# Reading an antibody interface on a MarR family regulator

A helix-borne phenylalanine stands out as the lone aromatic residue in a site otherwise made of charged, polar and aliphatic side chains. It belongs to the target, a bacterial MarR family transcriptional regulator, and the binder is an antibody Fv. All structures and changes in binding described here are computed by a model, not measured.

Target: MREHIGPTPTPALCARFHRASELIGRRWTGAIIFVLLKSRCRFATLRDAIPDITDRMLCERLQELEQEGIVDRTVVPETPVRVEYALTRKGRALAAAVDAIVEWAHKWVEVDAPAAQPAKTRRLRRRA

Starting design: VH: EVQLQQSGPELVKPGASVKVSCKASGYDLTDHDSYWVKQNHGESLEWIAYIFQDYEEIFYNQKFQGKATVTLDKSSSTAFMHLNSLTSEDSAVYYCARLEDLSLFWGQGTLVTVSA VL: QAVVTQESALTTSPGETVTLTCRSSTGAVTFFNSINWVQEKPDHLFSGLIGVIKIKPPGVPARFSGSLTGDKAVLTITGAQTEDEAIYFCALMLLYTVVFGGGTKLTVL

Modelled complex:
């Protein structure tokens, strides 16, 4: 039982927020959605556009997103047959949220510089 | 392969309107982000409009709000751009472009000349 | 708001390697604020060369490559050819907009 006094958000609203946060917070999920917001893509194009993702991880994340109704896998009848991934209407509804996270990360999240310095403890730039 | 075919050149008088078409072959335009771009006399490029996939949401460069209107005809895979109240500053080559598999595909351009 | 800056002109010779650069006023170019490279050949013939920093569509010659160097996007033409004489634009692709650089006129003598 949660400690509660007075009006609070409904449990269904809190559960929905937690589920959404956990879904989009999984490693690689945000990057995949961001790329697909730009255009539908073939698997190889997605892999090449997302730094450091492996085939196994991309396949796993795409299957999860398909099961959640966020991504569609489409077979285009061409010669040879082409398979593409695209966001569904549900997936595209995440556009504003993903964009806000990207903008916030660009401004506030610091990452280690590659190859230029020894490994160090990460720190955030511009603390609130 | 995606091909974007634009309507032909237009010669119009100041104050008139023009409608430029952009037809995609083999694919539904609503499945890809699309752009309209103006190439000015000095060869500089300005985006006019960005068409976000399935929602038919259209985002206009503030410079072109009220000047340009984009519409989509899904059944014919044809986009249209209407330019109103033309002046000599609107004389340019206008392009449609489409982002597919993270690559830009361009139409051949439509020359619009505004002359008295 | 964002300003995209490119060299205005470069001259090279057939067989030489030439690099074109592209920088954004909003800071370092990253995967999420990625640059696309576009070639304009004479008679207003536009084609996409490089997407999202380094992605090459089918049909783009092997001599073209894209990369990040420091805080800017780089287009490299390894072994330039006379048909590479063109204007090269970089485009900063944002979620709902695109910002073009002024273009680099490449002359191949």
């Amino acid at each position: 039982m949660r400690e509660h006094i007075g009006p609070t958000p409904t449990p269904a609203l809190c559960a929905r927020f937690h589920r959404a946060s956990e879904l989009i917070g999984r490693r690689w999920t945000g990057a995949i959605i961001f790329v697909l917001l730009k255009s539908r893509c073939r698997f190889a194009t997605l892999r090449d556009a997302i730094p450091d993702i492996t085939d196994r991880m991309l396949c796993e994340r795409l299957q999860e997103l398909e099961q959640e109704g966020i991504v569609d896998r489409t077979v285009v009848p061409e010669t040879p047959v082409r398979v593409e991934y695209a966001l569904t209407r549900k997936g595209r509804a995440l556009a504003a949220a993903v964009d806000a996270i990207v903008e916030w990360a660009h401004k506030w999240v610091e990452v280690d510089a590659p190859a230029a310095q020894p490994a160090k403890t990460r720190r955030l730039r511009r603390r609130a | 392969e995606v091909q974007l075919q634009q309507s032909g050149p237009e010669l119009v008088k100041p104050g008139a309107s023009v409608k430029v078409s952009c037809k995609a072959s083999g694919y539904d335009l609503t499945d890809h982000d699309s752009y309209w771009v103006k190439q000015n006399h000095g060869e500089s490029l300005e985006w006019i409009a960005y068409i976000f996939q399935d929602y038919e949401e259209i985002f206009y460069n503030q410079k072109f709000q009220g000047k340009a209107t984009v519409t989509l005809d899904k059944s014919s895979s044809t986009a249209f751009m209407h330019l109103n109240s033309l002046t000599s500053e609107d004389s340019a080559v206008y392009y449609c472009a489409r982002l597919e598999d993270l690559s830009l595909f361009w139409g051949q351009g439509t020359l619009v000349t505004v002359s008295a | 708001q964002a300003v995209v800056t490119q060299e205005s002109a470069l001259t090279t010779s057939p067989g030489e390697t030439v690099t074109l650069t592209c920088r954004s006023s909003t800071g370092a170019v990253t995967f999420f604020n990625s640059i696309n490279w576009v070639q304009e050949k004479p008679d207003h013939l536009f084609s996409g060369l490089i997407g999202v920093i380094k992605i090459k569509p089918p049909g783009v010659p092997a001599r073209f490559s894209g990369s990040l160097t420091g805080d800017k996007a780089v287009l490299t033409i390894t072994g330039a050819q006379t048909e590479d004489e063109a204007i090269y634009f970089c485009a900063l692709m944002l979620l709902y907009t695109v910002v073009f650089g002024g273009g680099t006129k490449l002359t191949v003598l």

H: and L: mark the binder's heavy and light chains, each numbered sequentially, and residues without a prefix belong to the target. The starting design is the first running best.

## Phenylalanine in place of H:Tyr55, aspartate in place of L:Thr30

Problem: What follows when CDR-H2 loses a hydroxyl and CDR-L1 gains a charge?

Solution: The pair is predicted to strengthen binding and becomes the running best. H:Tyr55 lay against Arg92 and hydrogen-bonded to the Ala93 backbone, whereas phenylalanine makes no lasting contact here. L:Asp30, like the threonine, only grazes His106. These contacts do not explain the gain, and neither mutation can be credited alone.

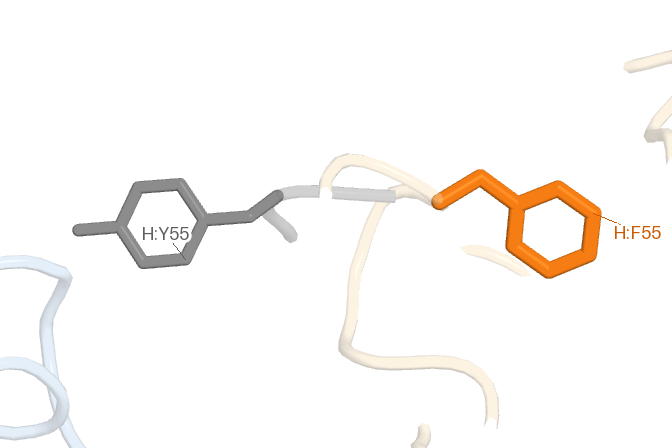
Phenylalanine (orange) in place of H:Tyr55 (gray), with the old binder overlaid on the new pose; target residues, blue in the close-ups, are too distant to appear. Here and below, any dashes link polar atoms that lie close in one sampled model; only those that persist from model to model count as bonds in the text.

## Isoleucine in place of L:Val29

Problem: Does an extra carbon at this CDR-L1 position matter?

Solution: The mutation is predicted to be harmless but no help, so the running best stands. Neither side chain holds a contact with the target. Elsewhere, L:Leu95 comes to rest on Leu37, with no evident benefit.

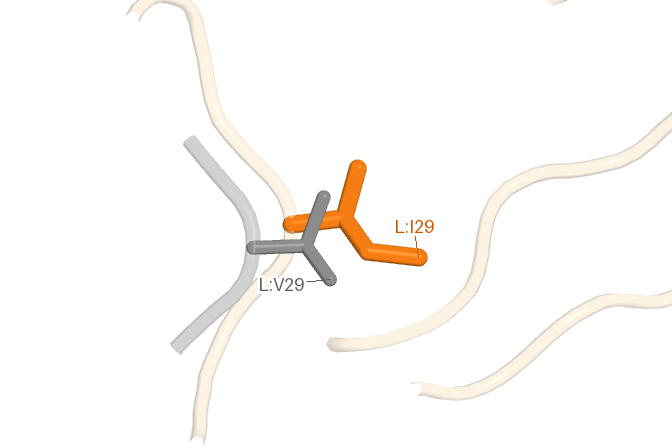
Isoleucine in place of L:Val29, with no target residue near enough to show.

## Serine in place of H:Leu29

Problem: How does a small polar residue fare at this CDR-H1 position?

Solution: By the model, this variant is more likely to bind, and it becomes the running best. Neither leucine nor serine engages the target, so the effect is probably indirect. The loop seems to resettle: H:Tyr27 meets Val76 and Pro77, and H:Asp31 trades a backbone hydrogen bond to Arg40 for a salt bridge with it.

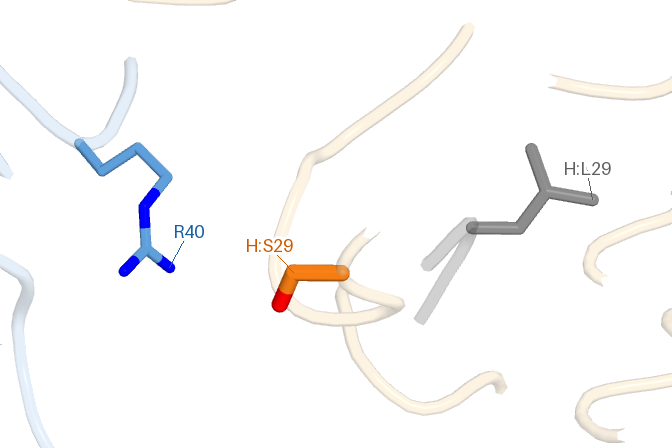
Serine in place of H:Leu29 near Arg40, with the old binder overlaid on the new pose.

## Threonine in place of H:Asp101

Problem: Can a neutral hydroxyl stand in for a carboxylate in CDR-H3?

Solution: The mutation is predicted to be very harmful and is dropped. Aspartate lay against Arg42 and Thr45, formed a salt bridge with Arg42, and hydrogen-bonded to Thr45 and the backbones of Arg40 and Arg42. Threonine manages only a backbone hydrogen bond to Ser39, and H:Glu100 loses its salt bridge with Arg82. The carboxylate appears to anchor CDR-H3 against this basic target loop.

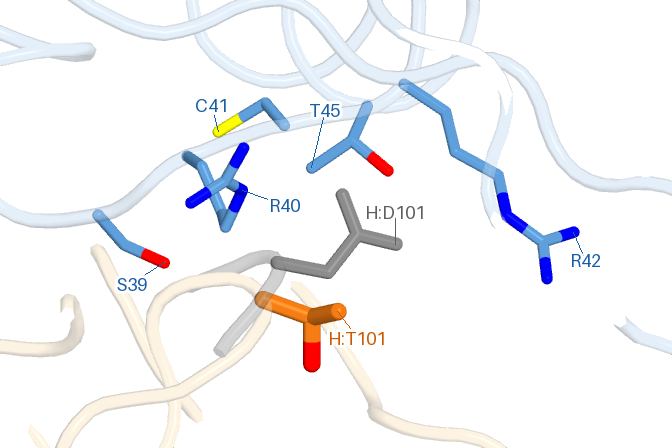
Threonine in place of H:Asp101, beside Ser39, Arg40, Cys41, Arg42 and Thr45.

## Isoleucine in place of L:Leu95

Problem: What does moving a side-chain branch do in CDR-L3?

Solution: Predicted binding hardly changes, and leucine stays. Both isomers rest on Leu37, Ala95 and Asp99, suggesting that either hydrophobic shape fits. The salt bridges from H:Asp33 to Arg92 and from H:Glu100 to Arg82 lapse at little apparent cost.

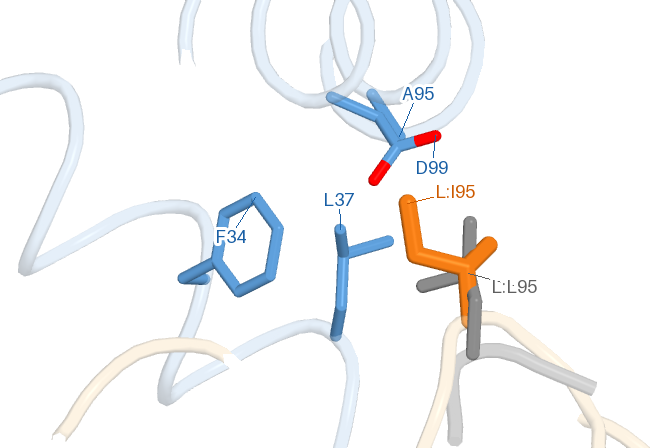
Isoleucine in place of L:Leu95, among Phe34, Leu37, Ala95 and Asp99.

## Glycine in place of H:Asp31, isoleucine in place of H:Leu102

Problem: What comes of removing a CDR-H1 side chain while reshaping one in CDR-H3?

Solution: The model expects about the same binding, and the running best is unchanged. Glycine replaces the salt bridge to Arg40 with a hydrogen bond between backbones. Isoleucine keeps Ser39 and Thr45 but loses leucine's contacts with Val35, Lys38 and Cys41. New contacts from H:Ser29 and H:Thr30 to Arg40, and from H:Asp33 to Lys38, may compensate.

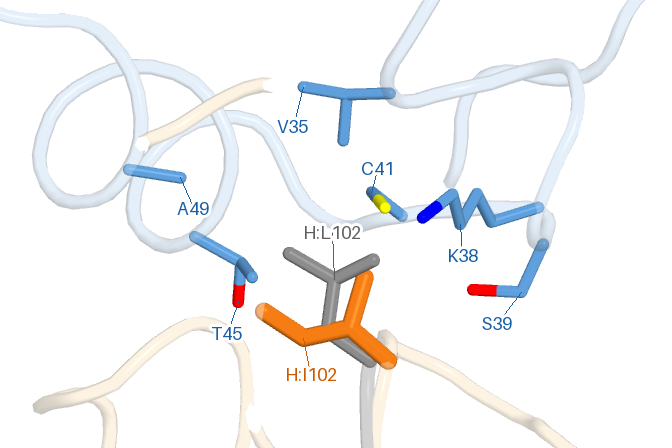
Isoleucine in place of H:Leu102, with Val35, Lys38, Ser39, Cys41, Thr45 and Ala49.

## Tyrosine in place of L:Leu94

Problem: How does a larger, aromatic side chain do at this CDR-L3 position?

Solution: Tyrosine is predicted to be helpful and joins the running best. Leucine had no stable contact, but tyrosine lies against Phe34, Asp99 and Val102 and hydrogen-bonds to Asp99. L:Leu95 now touches Phe34 too. A long ring with a polar tip plausibly suits a hydrophobic patch bordered by an acid, outweighing the lost hydrogen bond from L:Asn33 to His106.

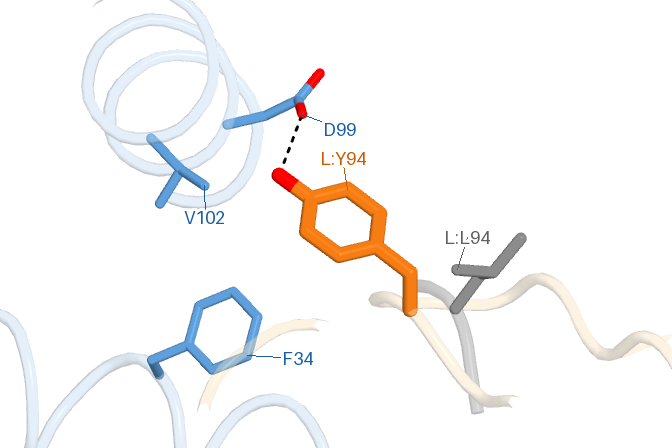
Tyrosine in place of L:Leu94, beside Phe34, Asp99 and Val102.

## Isoleucine in place of L:Leu95, beside L:Tyr94

Problem: With tyrosine next door, how do the two isomers compare?

Solution: The swap is again predicted to be harmless, without gain, so leucine remains. Isoleucine keeps Phe34 and Asp99 but lets go of Leu37, a contact that seems dispensable.

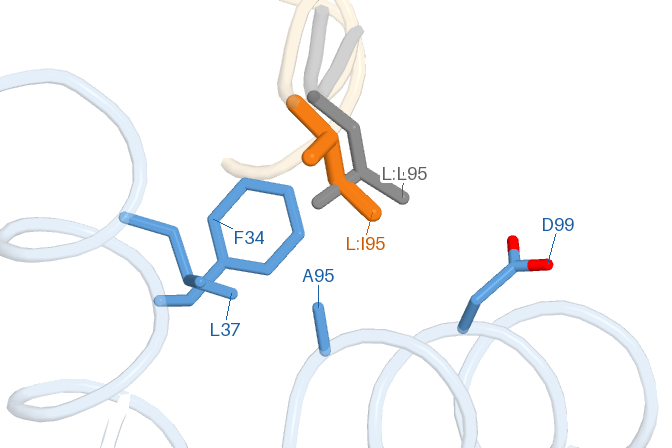
Isoleucine in place of L:Leu95, with Phe34, Leu37, Ala95 and Asp99.

## Threonine in place of H:Asp28

Problem: What is the effect of removing this negative charge from CDR-H1?

Solution: The variant is about as likely to bind, by the model, and is not adopted. Neither residue has a steady partner on the target, which fits the indifference. L:Ile55 regains a contact with Ala49.

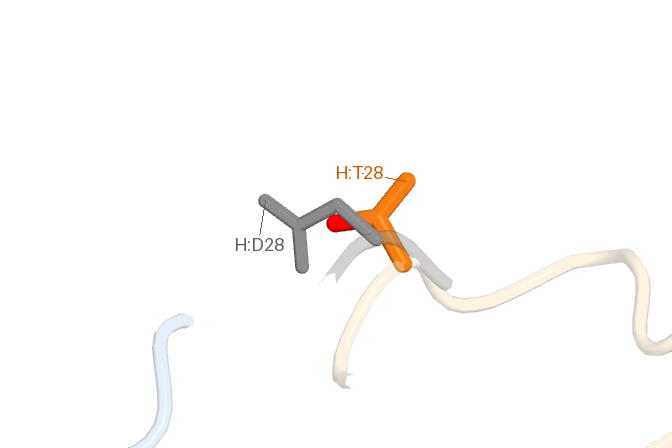
Threonine in place of H:Asp28, with no target residue within drawing range.

## Glycine in place of L:Phe32

Problem: What happens when this CDR-L1 ring gives way to a flexible residue?

Solution: Glycine is predicted to weaken binding sharply, so phenylalanine stays. The ring covered Phe34 and Val102, while glycine merely brushes Phe34 and Lys38. L:Tyr94 and L:Leu95 also lose Phe34, and L:Phe31 loses Ala31. The ring therefore seems to support a whole hydrophobic cluster.

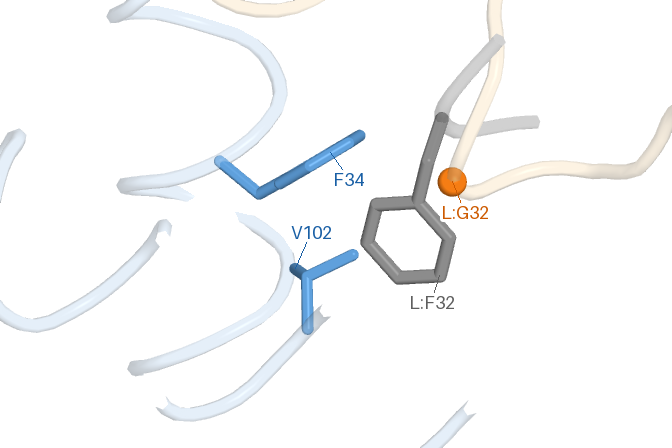
Glycine in place of L:Phe32, facing Phe34 and Val102.

## Valine in place of H:Glu100, arginine in place of L:Val52

Problem: What results from taking an acid out of CDR-H3 and putting a base into CDR-L2?

Solution: The model finds this variant far less likely to bind, and it is discarded. Glutamate paired with Arg82, though close to the like-charged Glu84, and L:Val52 rested on Lys38. No reliable pose emerges, so the new contacts are unknown. Arginine might repel Lys38, but the blame cannot be apportioned.

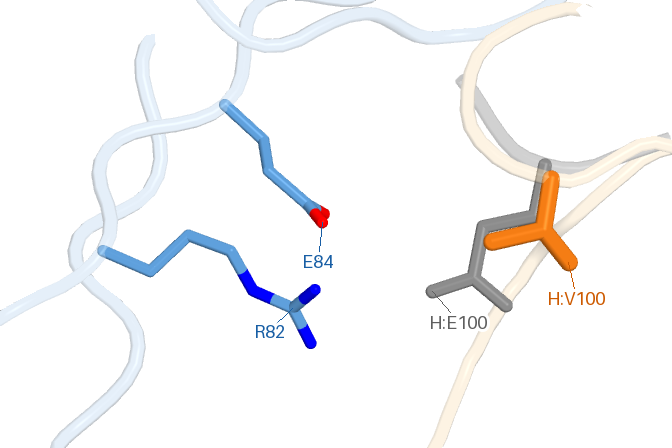
Valine in place of H:Glu100 near Arg82 and Glu84, with the variant overlaid on the earlier pose.

## Isoleucine in place of H:Leu102, leucine in place of L:Phe32

Problem: How does the interface take two swaps that both stay hydrophobic?

Solution: Together they are predicted to be very harmful, and neither is kept. H:Ile102 retains Ser39, Cys41 and Thr45 but loses Val35 and Lys38. L:Leu32 still touches Phe34 and Val102 and adds a backbone hydrogen bond to Lys38. Since H:Ile102 was tolerated in another pairing, the missing ring is the likelier cause, though this variant cannot prove it.

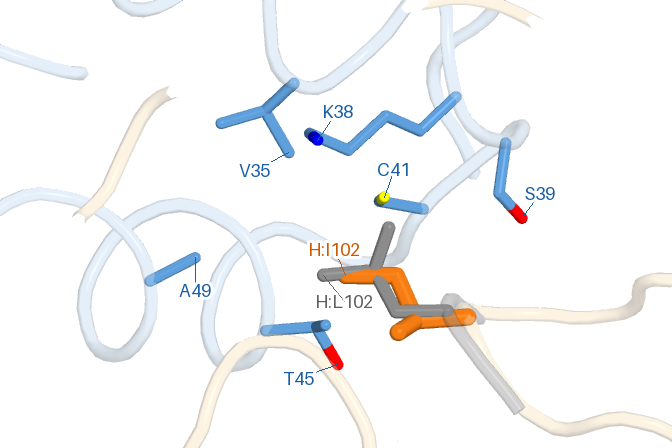
Isoleucine in place of H:Leu102, near Val35, Lys38, Ser39, Cys41, Thr45 and Ala49.

## Phenylalanine in place of H:Leu99, leucine in place of L:Val52

Problem: What does added bulk do in CDR-H3 and CDR-L2?

Solution: The pair is predicted to weaken binding and is set aside. Position H:99 moves from Ser39 to Lys38, while L:52 leaves Lys38 and only skims Ala49. The pose shifts, and L:Ser34 loses its hydrogen bond to Lys38. Crowding around that lysine is plausible, from either mutation or both.

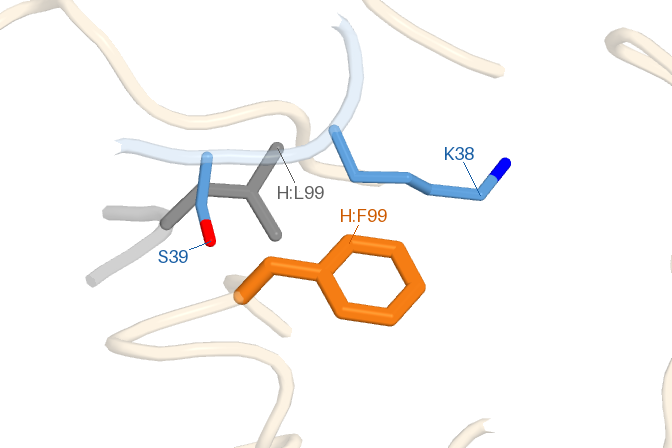
Phenylalanine in place of H:Leu99, beside Lys38 and Ser39.

## Aspartate in place of H:Phe52, asparagine in place of L:Ile55

Problem: How do polar residues compare with hydrophobic ones in CDR-H2 and CDR-L2?

Solution: This variant is less likely to bind, by the model, so the running best holds. Aspartate forms a salt bridge with Arg92, where the ring used to lie. Asparagine gives up isoleucine's contact with Asp48 and scarcely reaches Thr45. H:Asp28 also pairs with Arg40, but exposed salt bridges may not repay the lost packing. The two mutations' effects cannot be separated.

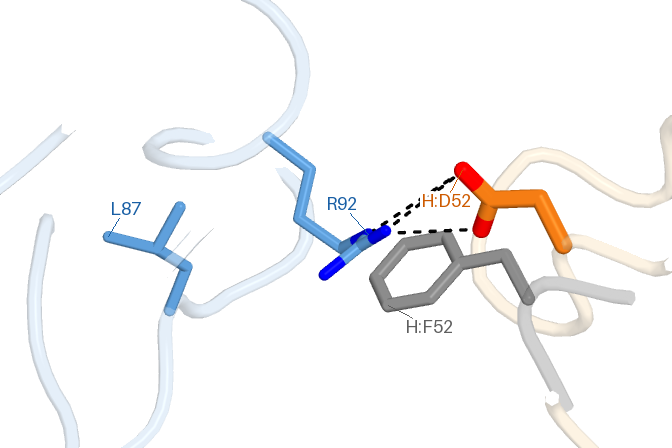
Aspartate in place of H:Phe52, with Leu87 and Arg92.

## Isoleucine in place of L:Tyr94

Problem: How does a branched aliphatic residue perform here?

Solution: A large loss of binding is predicted, and tyrosine is retained. Isoleucine, like the original leucine, makes no lasting contact. The packing on Phe34, Asp99 and Val102 vanishes along with the hydrogen bond, and L:Leu95 loses Phe34 and Leu37. Hydrophobicity without tyrosine's reach or hydroxyl appears insufficient.

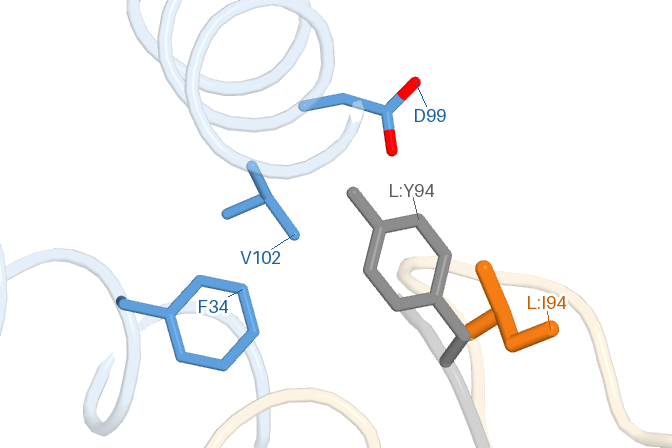
Isoleucine in place of L:Tyr94, opposite Phe34, Asp99 and Val102.

## Serine in place of L:Phe32

Problem: What does a small hydroxyl side chain do at this position?

Solution: Serine is predicted to be harmful, though less so than glycine, and is not kept. It still touches Phe34 and Val102 and adds a backbone hydrogen bond to Lys38, but L:Leu95 loses Phe34. As with leucine, reaching the same partners seems no substitute for an aromatic face.

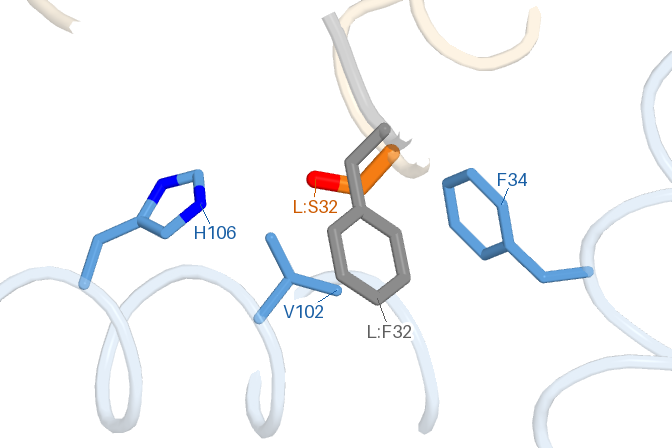
Serine in place of L:Phe32, near Phe34, Val102 and His106.

## The resulting design

The overall best carries H:Ser29, H:Phe55, L:Asp30 and L:Tyr94. It is predicted to bind far better than the starting design, with a confidently modelled interface.

Final design: VH: EVQLQQSGPELVKPGASVKVSCKASGYDSTDHDSYWVKQNHGESLEWIAYIFQDFEEIFYNQKFQGKATVTLDKSSSTAFMHLNSLTSEDSAVYYCARLEDLSLFWGQGTLVTVSA VL: QAVVTQESALTTSPGETVTLTCRSSTGAVDFFNSINWVQEKPDHLFSGLIGVIKIKPPGVPARFSGSLTGDKAVLTITGAQTEDEAIYFCALMYLYTVVFGGGTKLTVL

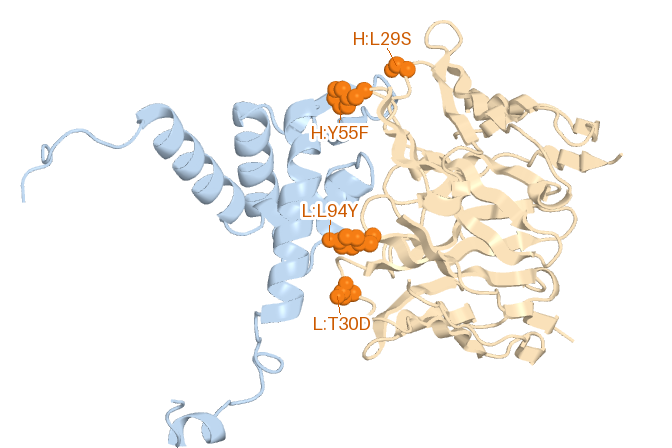
The final complex, with the target pale blue, the binder pale orange and the changed side chains as orange spheres.

## What this target wants

The predictions favor aromatic side chains around Phe34 and Val102: phenylalanine at L:32 and tyrosine at L:94, whose hydroxyl can pair with Asp99. L:Phe31 extends the hydrophobic cover toward Val35, Ile50 and Pro51, and L:95 accepts leucine or isoleucine. In CDR-H3 they favor aspartate at H:101 against Arg42 and Thr45, and in CDR-H1 serine over leucine at H:29.

On weaker evidence from paired mutations, they favor keeping H:Leu99, H:Glu100 and L:Val52, as well as the packing of H:Phe52 on Arg92 and L:Ile55 on Asp48. They argue against removing the rings at L:32 or L:94, neutralizing H:Asp101 and, more tentatively, adding bulk or positive charge beside Lys38.